# Reading an Interface Through Its Mutations: A Minibinder Against Lactoylglutathione Lyase

The target is lactoylglutathione lyase from Alphaproteobacteria, an enzyme that helps cells dispose of toxic methylglyoxal. The binder is a minibinder of 63 residues.

Target sequence: MSIKAIGHVGICVSDMDRSIRFWQDGMGFEVLRQSEFHGRSWRRILELEELDLHTRIIRRDHMTLELLAFDKPGHVGSAERRPMNQLGFTHLAVWVRDIDAVAKRVVEYGGAIVEETRTRFDHPRLKGQWLICTDPDGVRVELVEYPDGEGILEPA

Starting binder sequence: NAVEEYREMLQEKLKEIKKHIENGIEYTVTFSDDGLSDEQSALLVQFKMDIDKYEYEVALANQ

In silico complex, binder last:
């Protein structure tokens, strides 16, 4: 197969420091690289007439994200949570052992909780709890807690 | 010439960056082709691709 690997998923952010506080300090991602992009080749690939781009490559477990802050031309859109049925990427799922402790961290580090989404399951083959939260820019992070979830999160 | 001097400079930077990647040390790098010729800009893009590839390879080896 011609595809060699999946590199990362990109997330546009409104404020790099605020997003790093959430993703690194709150969610436990590690920053691997900080980069700046300028010049015509990057403007071409990004389809932007102006460009002053700052990025962070961050990683946790098997997941690599690229945070993108566009100082030029600035970001577009709002931090309001998009409709879940809007075409495109919708969420990142995070498996947790203590959903209330993680939810508290989410708020502490600049995210928000969508309490009305809290859902408990008590089914013979699925027992747990789900809760939607967001990062500072309204990106959905799905918190998934299972009472015996270590079997689902077994170490590699 | 100027293109070969630029290539050599990128090669030196790549050696340093690879050490940071190997040791899990955060690093900073700028990718600007302002003022670069087309040949130099192509080298810069290749440099960025080499960094991306090495980060992936080290991450895979550490799994």
């Amino acid at each position: 197969m011609s595809i060699k690997a999946i590199g990362h998923v990109g997330i546009c952010v409104s404020d790099m420091d605020r997003s790093i506080r959430f993703w690194q300090d709150g969610m436990g991602f590690e920053v691997l690289r900080q980069s700046e992009f300028h010049g015509r080749s990057w403007r071409r690939i990004l389809e932007l007439e102006e460009l002053d781009l700052h990025t962070r490559i961050i990683r946790r477990d098997h997941m690599t994200l690229e945070l993108l802050a566009f100082d030029k031309p600035g970001h577009v859109g709002s931090a309001e949570r998009r409709p879940m049925n809007q075409l495109g990427f919708t969420h990142l799922a995070v498996w947790v052992r203590d959903i209330d402790a993680v939810a508290k961290r989410v708020v502490e580090y600049g995210g928000a909780i969508v309490e009305e989404t809290r859902t408990r399951f008590d089914h013979p083959r699925l027992k747990g709890q789900w809760l939607i939260c967001t990062d500072p820019d309204g990106v959905r992070v799905e918190l998934v807690e299972y009472p015996d979830g270590e079997g689902i999160l077994e170490p590699a | 010439n100027a293109v070969e001097e630029y290539r050599e400079m990128l090669q030196e930077k790549l050696k340093e960056i690879k050490k940071h990647i190997e040791n899990g040390i955060e690093y900073t790098v700028t990718f600007s082709d302002d003022g670069l010729s087309d040949e130099q800009s192509a080298l810069l893009v290749q440099f960025k691709m080499d960094i991306d590839k090495y980060e992936y390879e080290v991450a895979l080896a550490n799994q």

The site on the target is a strand, E30 to H38, followed by G39 and a short helical stretch, R40 to R43. It mixes positive charge (R33, R40, R43) with two aromatic side chains, F37 and W42. The binder laid its own strand, residues 26 to 32, along the target strand through backbone hydrogen bonds. A loop, residues 33 to 37, reached the target's R40 and S41, and a long helix crossed W42, F37 and R33.

Every structure and every outcome here was computed, not measured: a model predicted each complex, and its scoring of the interface decided how each mutation was judged. Each step below began from the parent sequence, meaning the best design so far.

## Step 1: D to S at position 33

Binder D33 sat in the loop just after the strand. Its side chain hydrogen-bonded to target S41 and to the backbones of R40 and S41, while its own backbone bonded to H38 and R40. The mutation put a serine there.

The grip of the D33S variant on the target was predicted to loosen, so the parent sequence stayed as it was. S33 was not placed with confidence, so no new contacts could be read. A likely reason is that serine is shorter and lacks the negative charge that suits a site beside R40.

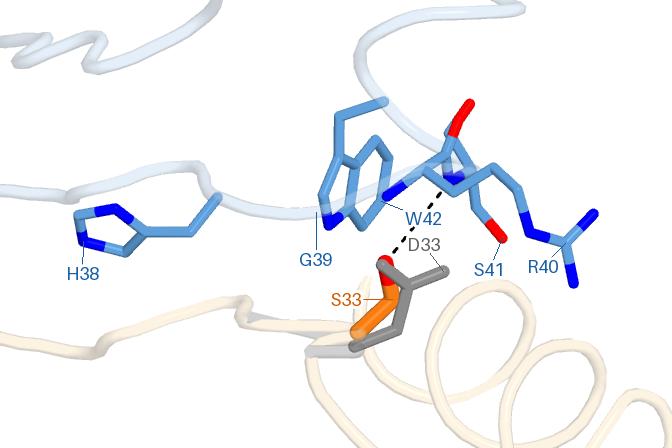
D33S in close-up, with the old side chain in gray, the new one in orange, and target residues H38, G39, R40, S41 and W42 in blue. Throughout, dashed lines are the polar contacts of just the one model drawn; only those that persist from model to model count as bonds in the text.

## Step 2: L to E at position 44

Binder L44, on the helix, rested against target W42. The mutation replaced this greasy side chain with a charged glutamate.

In the presence of L44E, binding to the target appeared diminished in the prediction, and the parent sequence was kept. The model gave no reliable position for E44. The probable cause is polarity: a carboxylate is a poor partner for the broad aromatic face of tryptophan.

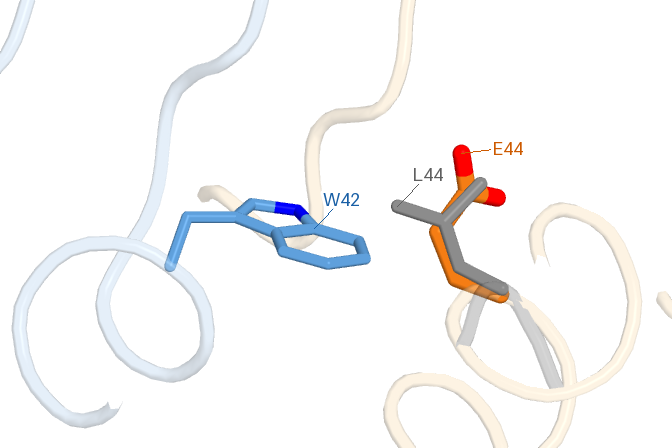
L44E in close-up, with target residue W42.

## Step 3: D to E at position 33, S to R at position 37, S to A at position 41

Three mutations came together. D33 made the loop contacts described in step 1. Binder S37 bonded to target R40 through its backbone, and binder S41, at the start of the helix, hydrogen-bonded to the target's own S41.

Introduced into this binder, the trio was a predicted setback for binding, and it was not carried forward. None of the three new residues was placed reliably. Alanine cannot make the side-chain hydrogen bond of serine, and R37 would bring positive charge towards R40, but the shared result cannot be divided among the three.

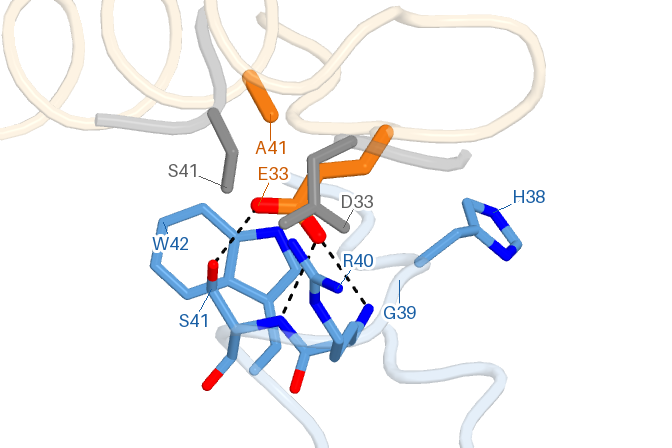
D33E and S41A in close-up, with target residues H38, G39, R40, S41 and W42.

## Step 4: S to N at position 32

Binder S32, the last residue of the strand, lay against target H38. The mutation gave it a larger, still polar side chain.

In terms of binding the target, S32N presumably left the binder on par with the running best, and the parent sequence was retained. N32 still lay against H38. Nearby, D33 gained contact with W42, and binder D34 touched G39 and bonded to the backbone of R40, while backbone hydrogen bonds from F31, D33 and S37 disappeared. These gains and losses may have roughly cancelled.

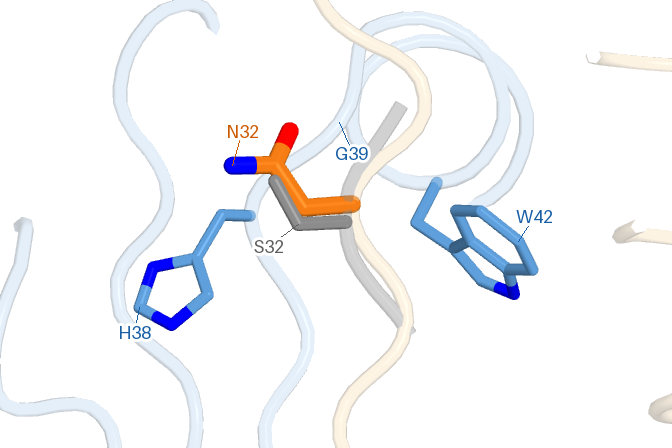
S32N in close-up, with target residues H38, G39 and W42.

## Step 5: F to Y at position 31

Binder F31 was central to the strand. Its ring met target S35, F37 and W42, and its backbone bonded to E36, H38 and W42. The mutation kept the ring but added a hydroxyl group.

Carrying F31Y, the binder was expected to attach to the target less firmly, so phenylalanine stayed. The model did not settle on a position for Y31. Perhaps the added polar group was unwelcome in a contact built largely on aromatic rings.

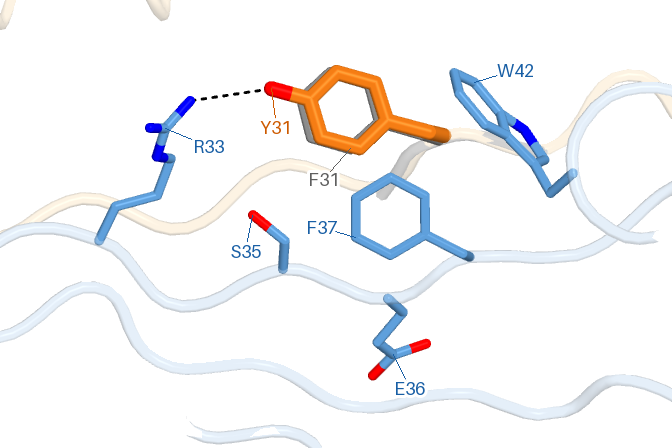
F31Y in close-up, with target residues R33, S35, E36, F37 and W42.

## Step 6: Y to I at position 27, D to Y at position 33, K to L at position 48

Binder Y27 lay against target R33 and paired with Q34 through its backbone. D33 held the loop. Binder K48, on the helix, lay against F37 and W42, although its positive charge was close to that of R33.

The interaction between the target and the triple variant suffered badly in the prediction, and the parent sequence was unchanged. No new side chain had a trustworthy position. The loss of D33's charge and hydrogen bonds is a plausible contributor, but the mutations were not separated.

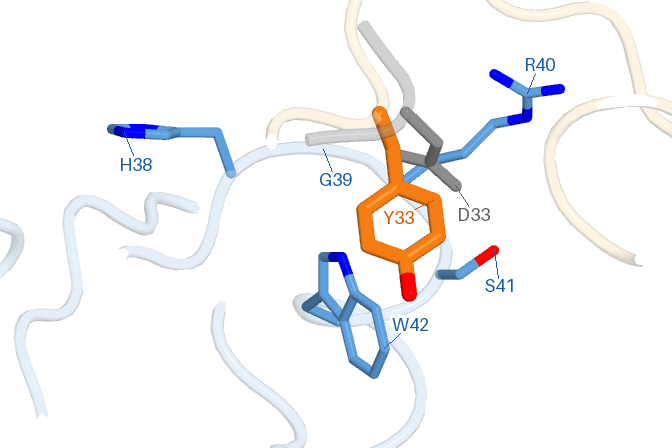
D33Y laid onto the earlier design's pose, with target residues H38, G39, R40, S41 and W42.

## Step 7: D to Y at position 33, S to G at position 41, A to K at position 59

Here D33Y came with two helix mutations. Binder S41 hydrogen-bonded to target S41, and binder A59, near the far end of the helix, sat against target R59.

The grip of this variant on the target was predicted to loosen greatly, and none of the mutations was kept. Again the new residues lacked dependable positions. Glycine has no side chain to replace serine's hydrogen bond, and K59 would set one positive charge against another. Either could have contributed, as could D33Y.

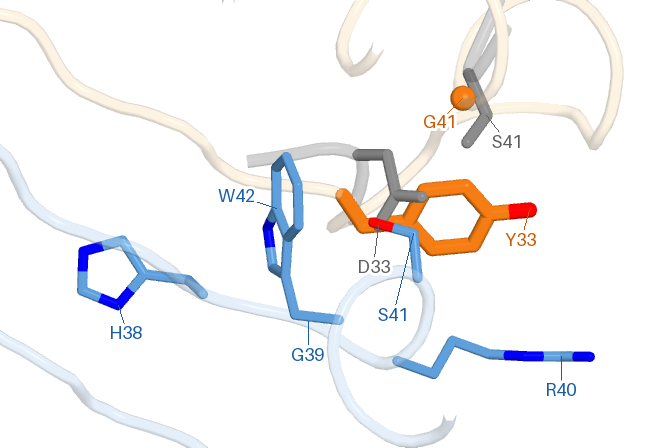
D33Y and S41G in close-up, with target residues H38, G39, R40, S41 and W42.

## Step 8: V to A at position 29, F to I at position 31, S to V at position 32

All three mutations fell in the strand. Binder V29 lay against target R33 and paired with Q34 and E36 through its backbone, F31 met the aromatic pair, and S32 touched H38.

In the presence of these mutations, binding to the target appeared severely diminished in the prediction, so the parent sequence stood. The model could not place the altered strand residues with assurance. Less side-chain surface at position 29 and no aromatic ring at position 31 may both have hurt, in unknown proportion.

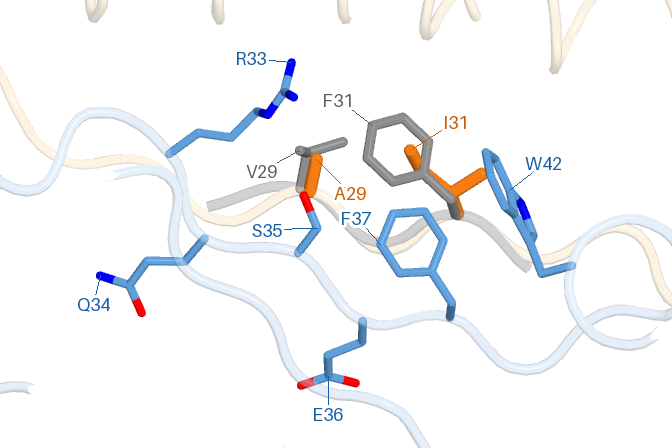
V29A and F31I in close-up, with target residues R33, Q34, S35, E36, F37 and W42.

## Step 9: E to M at position 26, D to N at position 38, E to Y at position 55

Each mutation removed a negative charge. Binder E26 touched target V31 and Q34 and hydrogen-bonded to Q34. Binder D38 formed a salt bridge with R40, and E55 formed one with R33.

Introduced into this binder, the trio was a large predicted setback for binding, and it was dropped. The replacements had no reliable positions. The simplest inference is that two salt bridges to target arginines were given up at once, though E26M may also have played a part.

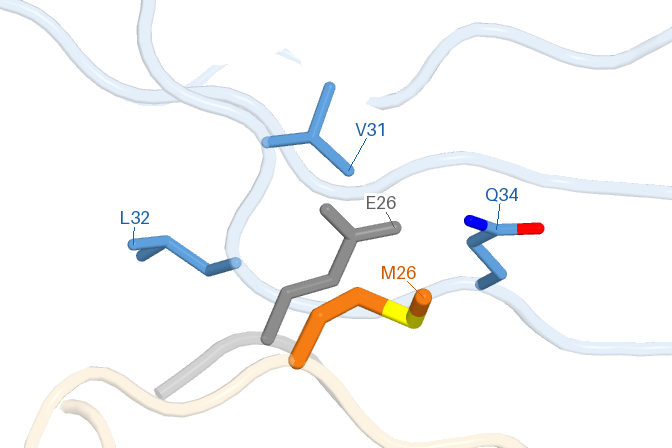
E26M laid onto the earlier design's pose, with target residues V31, L32 and Q34.

## Step 10: D to E at position 52

Binder D52, on the helix, made a salt bridge with target R33. The mutation kept the charge and lengthened the side chain.

In terms of binding the target, D52E presumably made the binder equal to the running best, and aspartate was retained. E52 made only slight contact with H8 and R33, while Y27 gained a hydrogen bond to R33. Contacts from S37 to R40 and from V45 to W42 were lost. Retaining the negative charge near R33 may explain why so little changed overall.

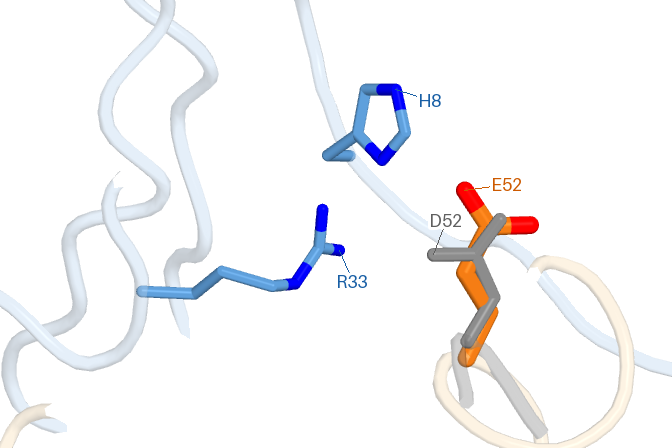
D52E in close-up, with target residues H8 and R33.

## Step 11: K to E at position 53

Binder K53, also on the helix, had no steady contact with the target. The mutation reversed its charge.

Carrying K53E, the binder was expected to attach to the target more firmly, and E53 became part of the parent sequence. Yet E53 made no steady contact either, and binder V45 lost its touch on W42. The contacts do not explain the gain. At most, a negative charge might suit a target face rich in positive ones.

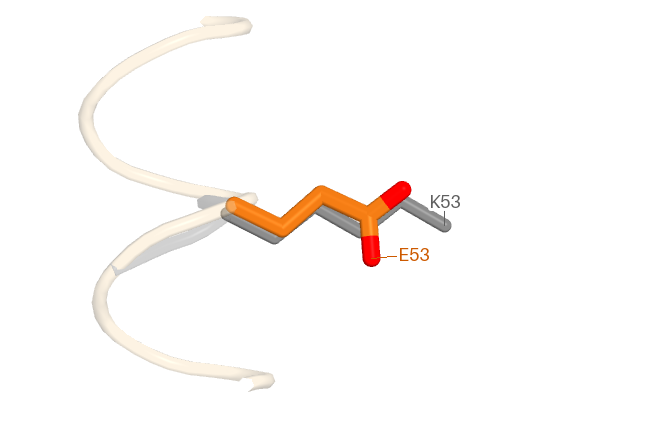
K53E in close-up, with no target residue near enough to be drawn.

## Step 12: D to E at position 34

Binder D34, in the loop, only grazed target H38, G39 and R43. The mutation lengthened the side chain and kept its charge.

The interaction between the target and the D34E variant was predicted to be unaffected, and D34 remained in the parent sequence. E34 settled more closely against H38 and G39 but formed no salt bridge with R43, which may be why the extra reach counted for little.

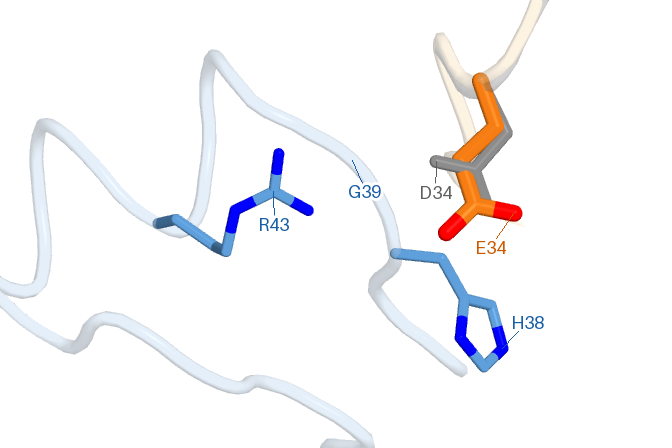
D34E in close-up, with target residues H38, G39 and R43.

## Step 13: E to R at position 26, T to A at position 28, F to Y at position 31

E26 hydrogen-bonded to target Q34, binder T28 lay against the same residue, and F31 met S35, F37 and W42. All three were changed together.

The grip of this variant on the target was predicted to loosen very markedly, and the parent sequence was kept. None of the new residues was confidently positioned. F31Y had already looked unfavorable alone, so it probably contributed, but the shares of E26R and T28A remain unknown.

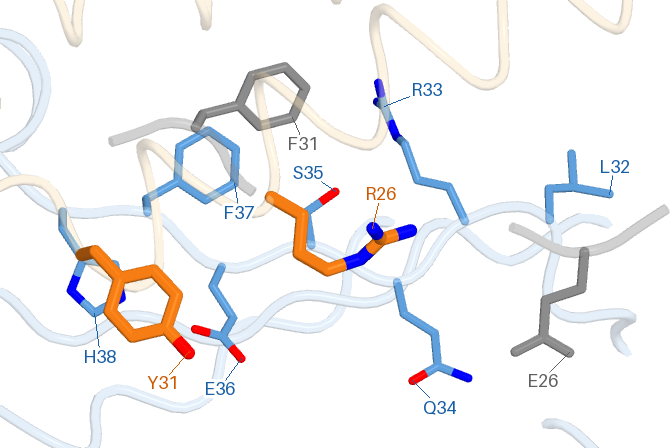
E26R and F31Y laid onto the earlier design's pose, with target residues L32 to H38.

## Step 14: K to F at position 48

Binder K48 lay against target F37 and W42. The mutation exchanged its long, charged chain for an aromatic ring.

In the presence of K48F, binding to the target appeared unaffected in the prediction, and lysine stayed for the time being. F48 touched the same two residues. D33 gained contact with W42 and D34 a salt bridge with R43, but backbone hydrogen bonds from F31 to W42 and from D33 to H38 were lost. A good aromatic match may have been offset by those losses.

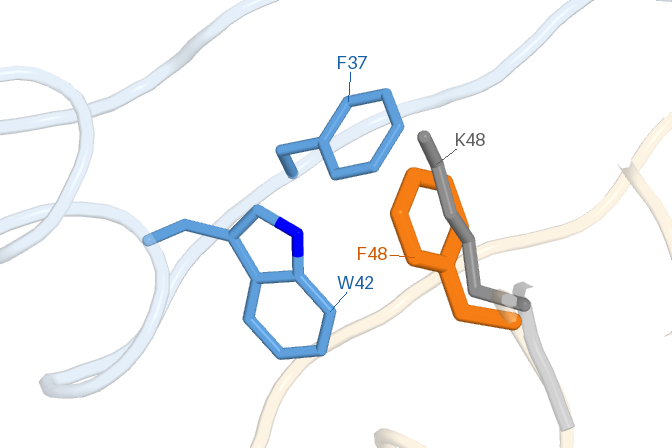
K48F in close-up, with target residues F37 and W42.

## Step 15: S to T at position 41

Binder S41 hydrogen-bonded to target S41. The mutation kept the hydroxyl group and added a methyl group.

Introduced into this binder, S41T was a predicted setback for binding, and serine was kept. T41 bonded to R40 instead of S41. D33 gained contacts with R40 and W42, but backbone bonds from F31 and D33 were lost, as was K48's contact with W42. The extra bulk may have disturbed a closely fitted spot.

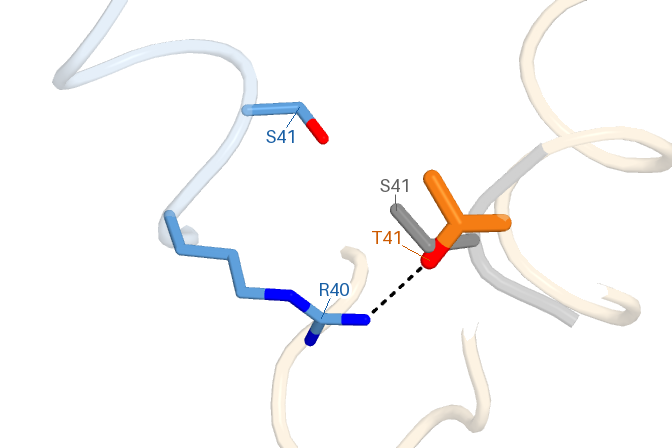
S41T in close-up, with target residues R40 and S41.

## Step 16: T to S at position 28, S to N at position 32, D to E at position 34

T28 lay against target Q34, S32 against H38, and D34 only grazed its neighbors. The last two mutations had each been tried alone; here they came with T28S.

In terms of binding the target, the trio presumably made the binder superior to the running best, and all three mutations joined the parent sequence. E34 now formed a salt bridge with R43 and touched G39. N32 kept H38, S28 barely met Q34, and D33 and V45 both reached W42. The new pairing of opposite charges is a reasonable explanation, but the trio was not taken apart.

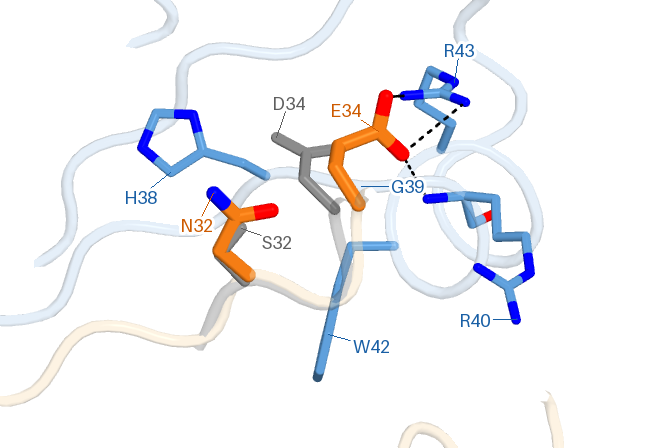
S32N and D34E in close-up, with target residues H38, G39, R40, W42 and R43.

## Step 17: F to L at position 31, N to I at position 32, I to A at position 51

F31 still met target S35, F37 and W42, the newly adopted N32 lay against H38, and binder I51, on the helix, sat against R33.

Carrying these mutations, the binder was expected to attach to the target far less firmly, and the parent sequence was unchanged. The substitutes had no dependable positions. Leucine is greasy but not aromatic, so the loss of the ring is one likely factor; the smaller A51 may be another.

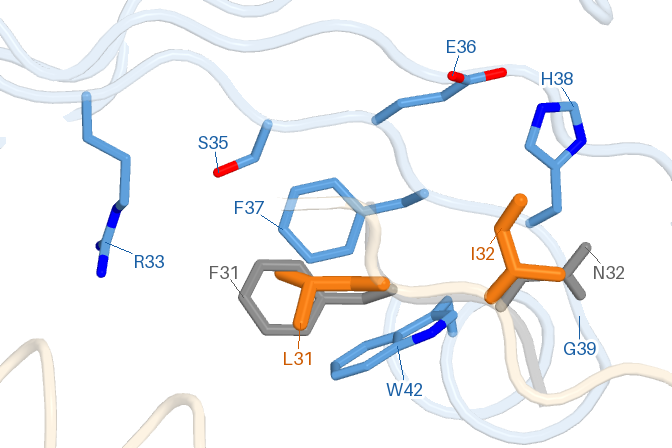
F31L and N32I in close-up, with target residues R33, S35, E36, F37, H38, G39 and W42.

## Step 18: K to F at position 48

The mutation of step 14 returned, now in a parent sequence carrying S28, N32 and E34. K48 again lay against target F37 and W42.

The interaction between the target and the K48F variant was predicted to benefit, and F48 entered the parent sequence. F48 touched the same two aromatic residues, binder T30 gained contact with E36, and V45 lost W42. An aromatic side chain suits these partners, but the contacts do not show why it helped here and not in step 14.

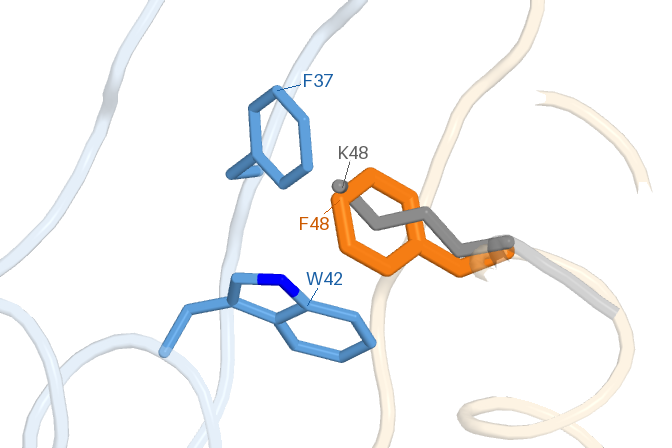
K48F in close-up in the later parent sequence, with target residues F37 and W42.

## Step 19: D to W at position 52

D52 still held its salt bridge with target R33. The mutation replaced it with a large, uncharged aromatic side chain.

The grip of the D52W variant on the target was predicted to loosen, and aspartate was kept. W52 did touch H8, R33 and I57, and Y27 gained a hydrogen bond to R33. However, T30 lost E36, and E53 lost a salt bridge with K4 that the parent sequence had formed. More surface contact apparently did not repay the lost charge pairing.

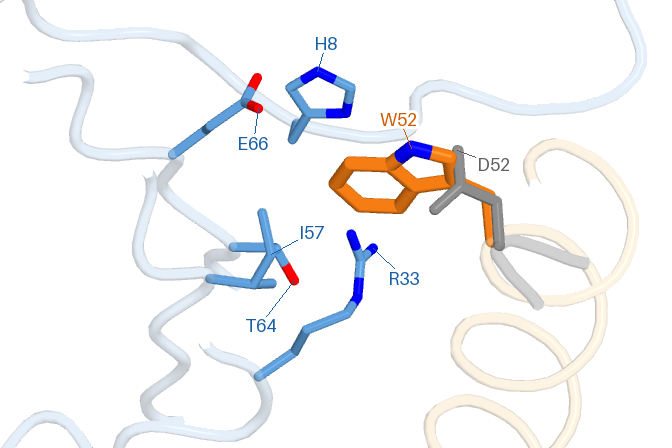
D52W in close-up, with target residues H8, R33, I57, T64 and E66.

## The final design

The best design was the parent sequence reached in step 18. It differed from the start by T28S, S32N, D34E, K48F and K53E, and its binding was predicted to be much stronger than that of the starting design.

Final binder sequence: NAVEEYREMLQEKLKEIKKHIENGIEYSVTFNDEGLSDEQSALLVQFFMDIDEYEYEVALANQ

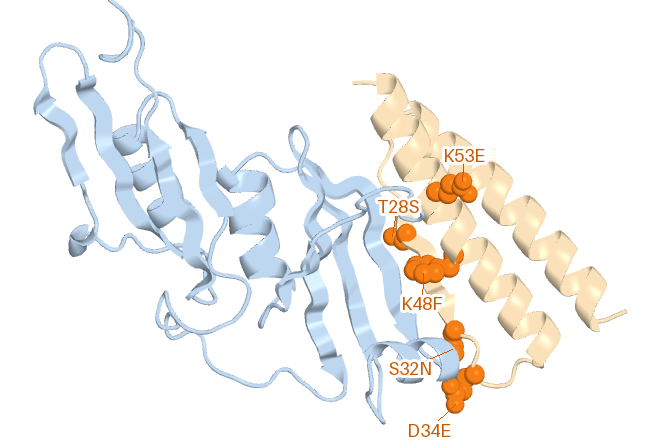
The whole final complex, with the target in pale blue, the binder in pale orange, and the side chains that differ from the start as orange spheres.

## What this target wants from a binder

The predictions favored three kinds of chemistry. The first was an aromatic and greasy patch for target F37 and W42. Position 31 wanted phenylalanine: tyrosine looked worse alone, and isoleucine and leucine appeared only in failing groups. Position 44 favored leucine over glutamate. Position 48 accepted lysine or phenylalanine, with phenylalanine better only in the later background.

The second was negative charge facing the target's arginines. D33 was the most demanding position: serine was worse alone, and glutamate and tyrosine appeared only in losing groups. At position 52, aspartate and glutamate were about equal, while tryptophan was worse. Acids at 38 and 55 paired with R40 and R33, but their replacements were tested only together. E34 paired with R43 in the final model, and E53 with K4, although that pairing was absent when K53E first appeared.

The third was a well-fitted polar edge. Position 41 favored serine over threonine, and position 32 tolerated serine or asparagine, while valine and isoleucine there came only with other harmful-looking changes. Along the strand, Y27, V29 and their neighbors contributed backbone pairing that side-chain changes could accompany or upset.

The predictions therefore advise against putting charge against W42, removing the acid at 33, or trading the acid at 52 for bulk. They advise caution with added positive charge near R40 or R59, which was tried only in groups. They also suggest retesting a neutral mutation when its surroundings change, as position 48 showed.